The target was a PRD domain-containing protein from Actinomycetes: MDERLRLRLDLFREMAQTPPGVVDFVASELARLEPDFDVTDDTAGSLTSHLVAALGRLLRGEPDIDPPADVVYRQVVDEAPAAVDAAARVSGRAEAALGVPLSAVEQQYLSLHLGALALTATKENR

The starting antibody Fv had a heavy chain (HC) and a light chain (LC), each numbered sequentially: VH: QVQLVQSGAEVKKPGASVKVSCKASGYTSDEDILHWVRQAPGQGLEWMGYIFPFIDITKYAQNFQDRVTMTRDTSISTAYMELSRLRSDDTAVYYCARSNPFLEEGFLSYWGQGTTVTVSS VL: DIVMSQSPSSLSASVGDRVTITCKSSQSVYRSSTKFNLLAWYQQKPGKSPKLLIYWASNRASGVPDRFSGSGSGTDFTLTISSLQPEDFATYYCQQGGLSITFGQGTKLEIK

Predicted starting complex, target first:
Amino acid sequence: MDERLRLRLDLFREMAQTPPGVVDFVASELARLEPDFDVTDDTAGSLTSHLVAALGRLLRGEPDIDPPADVVYRQVVDEAPAAVDAAARVSGRAEAALGVPLSAVEQQYLSLHLGALALTATKENR
Amino acid sequence: QVQLVQSGAEVKKPGASVKVSCKASGYTSDEDILHWVRQAPGQGLEWMGYIFPFIDITKYAQNFQDRVTMTRDTSISTAYMELSRLRSDDTAVYYCARSNPFLEEGFLSYWGQGTTVTVSS
Amino acid sequence: DIVMSQSPSSLSASVGDRVTITCKSSQSVYRSSTKFNLLAWYQQKPGKSPKLLIYWASNRASGVPDRFSGSGSGTDFTLTISSLQPEDFATYYCQQGGLSITFGQGTKLEIK
Repeated sequence: MDERLRLRLDLFREMAQTPPGVVDFVASELARLEPDFDVTDDTAGSLTSHLVAALGRLLRGEPDIDPPADVVYRQVVDEAPAAVDAAARVSGRAEAALGVPLSAVEQQYLSLHLGALALTATKENR
Repeated sequence: QVQLVQSGAEVKKPGASVKVSCKASGYTSDEDILHWVRQAPGQGLEWMGYIFPFIDITKYAQNFQDRVTMTRDTSISTAYMELSRLRSDDTAVYYCARSNPFLEEGFLSYWGQGTTVTVSS
Repeated sequence: DIVMSQSPSSLSASVGDRVTITCKSSQSVYRSSTKFNLLAWYQQKPGKSPKLLIYWASNRASGVPDRFSGSGSGTDFTLTISSLQPEDFATYYCQQGGLSITFGQGTKLEIK
């Protein structure tokens, strides 16, 4: 990962309301993506920020945000179905590491981000 | 380009509260932080705190911790700063300023025009 | 809390002069993860909002003339105007910080 993505992670660590362990979990998930994808702030900055925010809401017991539009989520299911499976696996690892799974709504948003990563940042030699 | 437009001048009595608005227009990021900075007449800049709407957190400078509230209404791209229990030394120009923390950290590229708050008997 | 001290508080100079303003922080403002100093300089003209001049101690903001330069590291920083122009009459502030911000008290620059 590049310097700007490391800065993004450091800034979330500095924010007092980010729950313990969230940023380290997200950093480990970004590391899992590196063999298959170019993981930079340009390709994964939005993914990083949204995953930190989602886990923060869940650990604080806050209500879910509104789900993505049905047509947008359906497009990911059709065009990048592996992203849906990947989001579910991230949810399982979050439960193991942090004690909470991602909600169905948060898995849908994560699927959007992982689908975008797969379509735009796949390494050519993988 | 981003423009920050603040609410108009206010005259308040000691003990009252004031709520200053800051509306963003033009291109913005949902990851921007909104800072509030004040300047008493003939004095320097004093940071009051920030709101980071993306994860819905606030941070207040120690001197304002128990008197300031920063909020936002994302549906109208507007942030608010409310200062309570006003006293005469709260007379100042109040600025909103914004930065994207992931691009600029806390360096303030965009400033509102300022809102004059006068506290007098 | 980090305290920022500027020197001098005020200064008179002539057009064409080289001007130096210093800023000292009570603690290092160096961020080891990015290897940048979290130090900025602002210009404020009477009745106007501040304008960012320098970020990361030495990087000029867009549209800032190259007669403005910043230098220093850790706790000691300098803003230099290499050839003072009439439009440079203003008050200058240093600022430290990532998310929590502290400003110096300001340096008023008057043109003779």

All structures and effects on binding described here were predicted by computer, and none was measured at the bench.

The first mutant, HC E31N, replaced a glutamate that formed a salt bridge with target R8 and a hydrogen bond with target S49. It was predicted to diminish binding greatly, so the starting sequence remained the working design. The antibody could not be placed reliably on the target. Asparagine is shorter and uncharged, and probably could not sustain the pairing with arginine.

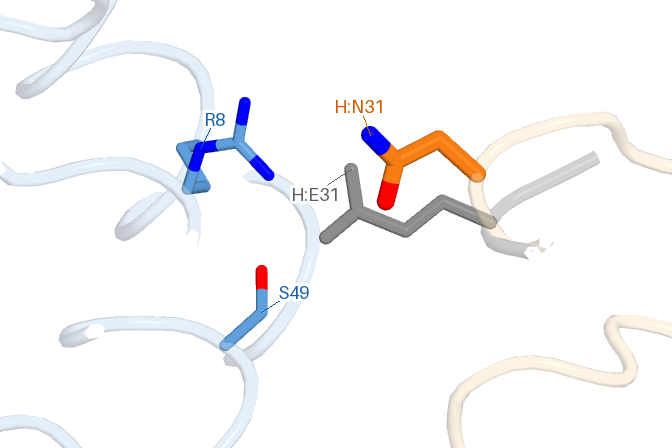
HC E31N laid onto the earlier pose near target R8 and S49, with the old side chain gray, the new one orange and target residues blue. In every panel, a dashed line is a polar contact in that particular model; a bond that most other predictions lack is treated as absent in the text.

HC F54W+L103E changed a phenylalanine lying against target S49, H50 and A53, and a leucine that grazed target R4. The pair was predicted to be very harmful and was dropped. No dependable bound structure emerged. Tryptophan may have been too bulky for this helix surface, but neither mutation was tested alone.

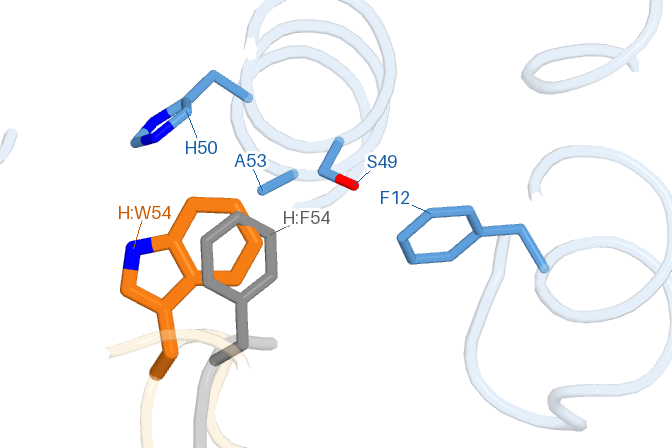
HC F54W with target F12, S49, H50 and A53.

LC T34S removed a methyl group from a CDR-L1 residue that rested on target L7. This was predicted to boost binding, and the mutant became the working design. The serine touched target R6 and L7 and hydrogen-bonded to target D10. HC P101 now met target L11, and LC K35 and LC F36 reached target E3, while HC E105 and LC R31 left target L7. The smaller side chain plausibly let the loop settle differently against the helix while still offering a hydroxyl.

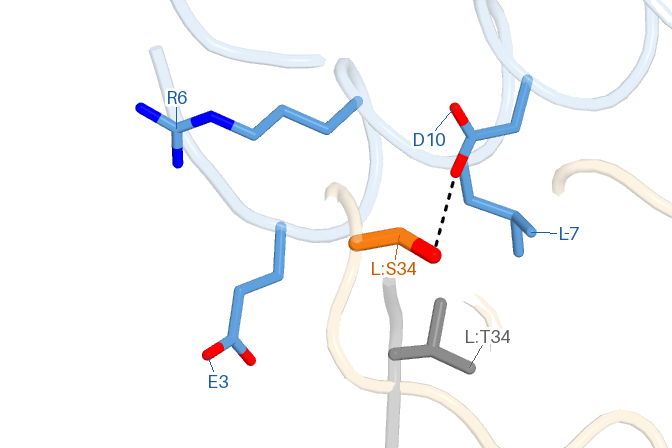
LC T34S with target E3, R6, L7 and D10.

HC L103S altered the CDR-H3 leucine that only brushed target R4. It was predicted to be harmless but brought no gain, and was not kept. Serine was just as marginal a contact, suggesting that the leucine contributed little. LC K35 lost its contact with target E3 at no evident cost.

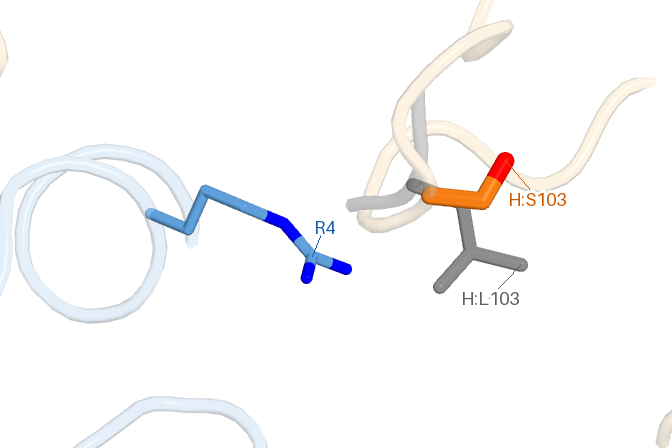
HC L103S beside target R4.

HC F52V exchanged a CDR-H2 aromatic ring that sat against target M15. Binding was predicted to diminish sharply, and phenylalanine was retained. Valine still touched the methionine, but HC F54 came away from target H50. A small side chain probably filled the space poorly and gave the rest of the loop less support.

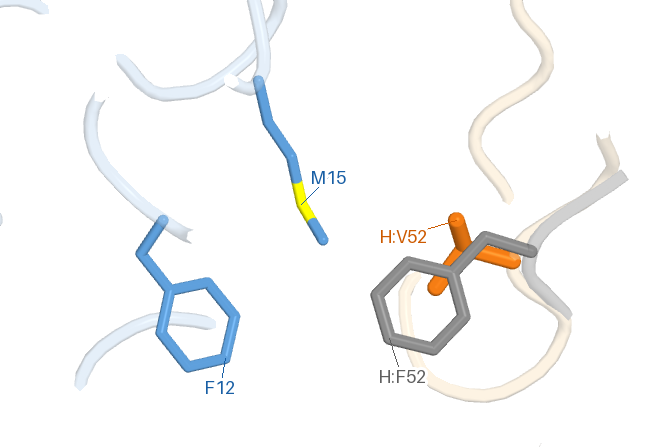
HC F52V with target F12 and M15.

LC S34W replaced the serine that contacted target R6 and L7 and hydrogen-bonded to target D10. Predicted to be highly harmful, it was discarded. The complex had no trustworthy arrangement. Together with the preference for serine over threonine, this suggested a tight site with no room for an indole ring.

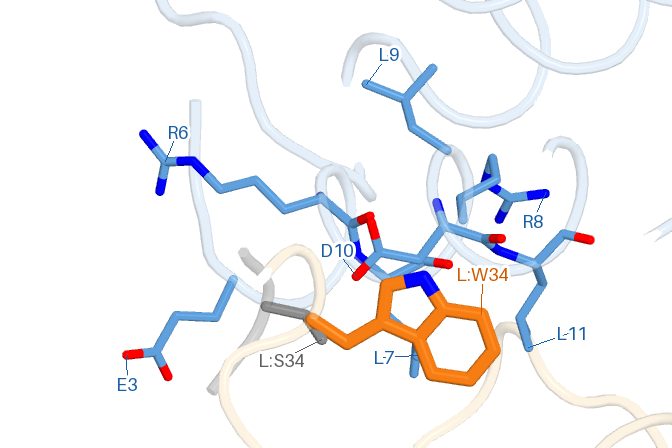
LC S34W laid onto the earlier pose, with target E3 and R6 through L11.

HC F52I put another aliphatic residue in place of the ring on target M15. It was predicted to diminish binding and was not adopted. Isoleucine maintained that contact, although LC K35 parted from target E3. The penalty was milder than with valine, consistent with a position that rewarded hydrophobic bulk.

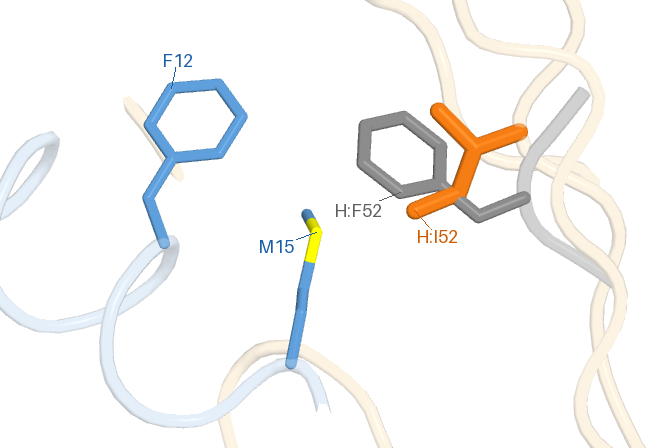
HC F52I with target F12 and M15.

HC P101I changed the CDR-H3 proline that leaned on target L11. The mutation was predicted to be harmful, so proline stayed. Isoleucine touched the same leucine, and LC R31 gained a salt bridge to target D10, so the contacts did not explain the decline. The rigidity of proline may have helped shape the loop.

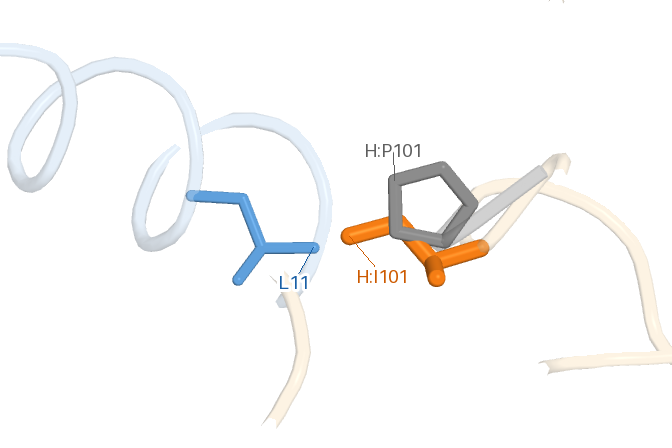
HC P101I beside target L11.

LC K35I substituted a lysine that lay against target E3. It was predicted to diminish binding severely and was set aside. No reliable binding mode was obtained. Because the lysine's contact had been lost harmlessly in HC L103S, the cause more likely involved removing the positive charge or forcing a branched hydrophobic residue into the loop.

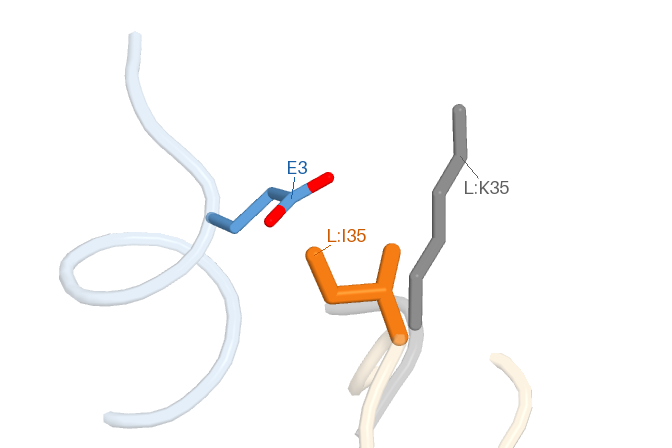
LC K35I laid onto the earlier pose, beside target E3.

LC F36V shortened a side chain that spanned target E3, R4 and L7. The change was predicted to be very harmful, and the working design stood. Valine reached only target L7, which suggested that a broad ring was needed to cover adjacent turns of the helix.

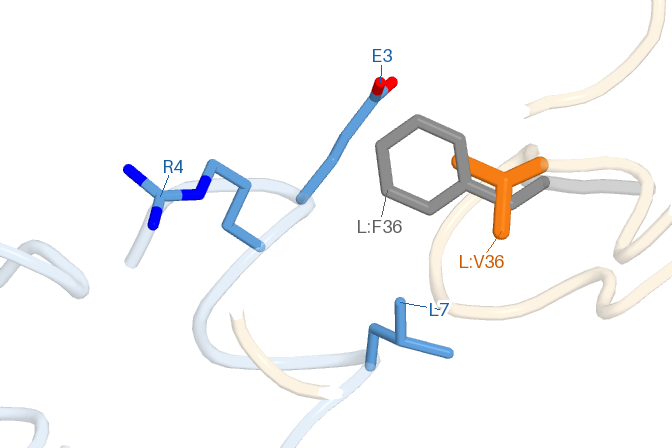
LC F36V with target E3, R4 and L7.

LC W56D placed an acid where a CDR-L2 tryptophan touched target R4 and L7. Predicted binding was essentially unchanged, and the mutation was not carried forward. The aspartate formed a salt bridge with target R4, and HC L103 gained a backbone hydrogen bond to that arginine. These polar interactions appeared to offset the lost packing.

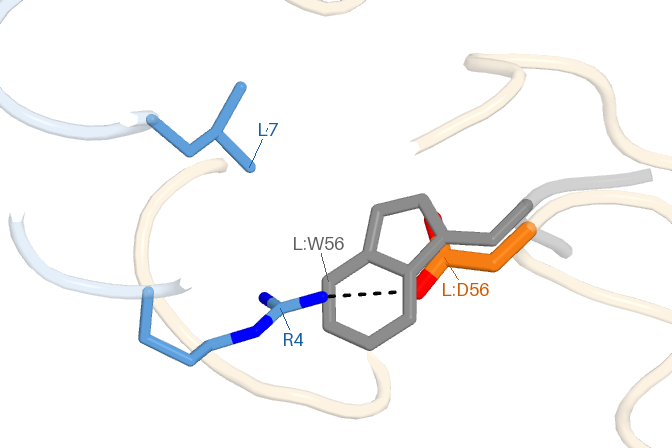
LC W56D with target R4 and L7.

HC D30E lengthened a CDR-H1 aspartate that had no consistent contact with the target. It was predicted to be helpful and entered the working design. The glutamate hydrogen-bonded to target H50, probably because the extra methylene brought its carboxylate within reach. Elsewhere, LC R31 gained a salt bridge to target D10, and LC K35 left target E3.

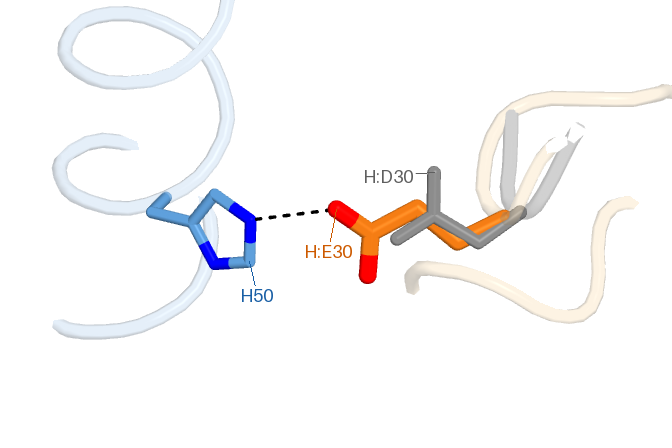
HC D30E beside target H50.

HC I33F+I57E replaced two isoleucines, the former without a stable target contact and the latter lying on target M15 and Q17. The pair was predicted to boost binding, and both mutations were kept. HC F33 met target M15, while HC E57 lay along target M15, A16 and Q17 and hydrogen-bonded to the backbone of the latter two. HC F52 also gained target F12, and HC I55 gained target Q17. Loops often leave backbone amides free to bond with a carboxylate, and an added ring could better enclose the methionine, but the two contributions could not be separated.

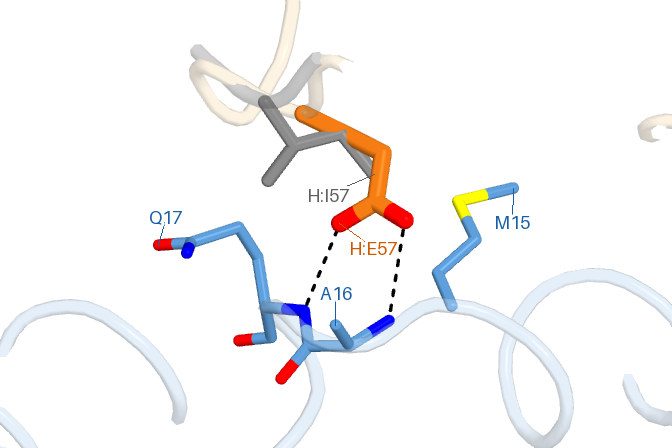
HC I57E with target M15, A16 and Q17.

LC G98Y added a large ring at a CDR-L3 glycine that scarcely reached target L11. It was predicted to diminish binding markedly and was rejected. The antibody's position on the target became uncertain. Tyrosine may have crowded the interface or disturbed a backbone conformation that depended on glycine.

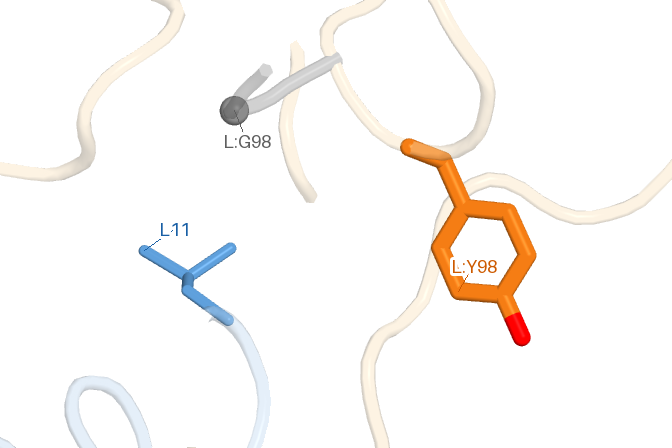
LC G98Y laid onto the earlier pose, beside target L11.

The best design combined HC D30E+I33F+I57E with LC T34S, had a confidently modelled interface, and was predicted to bind far better than the start: VH: QVQLVQSGAEVKKPGASVKVSCKASGYTSEEDFLHWVRQAPGQGLEWMGYIFPFIDETKYAQNFQDRVTMTRDTSISTAYMELSRLRSDDTAVYYCARSNPFLEEGFLSYWGQGTTVTVSS VL: DIVMSQSPSSLSASVGDRVTITCKSSQSVYRSSSKFNLLAWYQQKPGKSPKLLIYWASNRASGVPDRFSGSGSGTDFTLTISSLQPEDFATYYCQQGGLSITFGQGTKLEIK

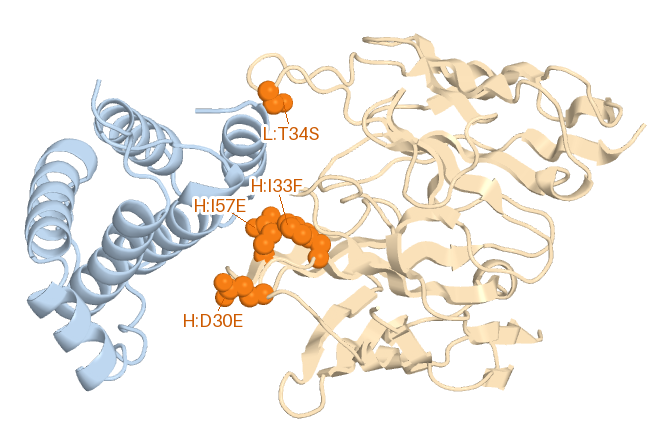
The final complex, with the target pale blue, the binder pale orange and side chains that differ from the start as orange spheres.

Overall, the predictions favored hydrophobic cover over target L7, L11, F12 and M15. Aromatic rings supplied much of it: HC F33 and HC F52 on target M15, HC F54 and HC F102 around target F12, and LC F36 across target E3, R4 and L7. HC I55, HC P101, LC L38 and LC L99 completed the surface. Around it, the models favored glutamates at HC 30 for target H50, at HC 31 for target R8 and S49, and at HC 57 for the target's loop backbone, the last tested only alongside HC F33. An arginine at LC 31 paired with target D10 and E14, and a small serine suited LC 34.

HC 103 tolerated serine and LC 56 tolerated aspartate. The predictions argued against shrinking the rings at HC 52 or LC 36, putting bulky residues at LC 34 or LC 98, swapping HC E31 for asparagine, replacing HC P101 or LC K35 with isoleucine, or introducing HC F54W+L103E.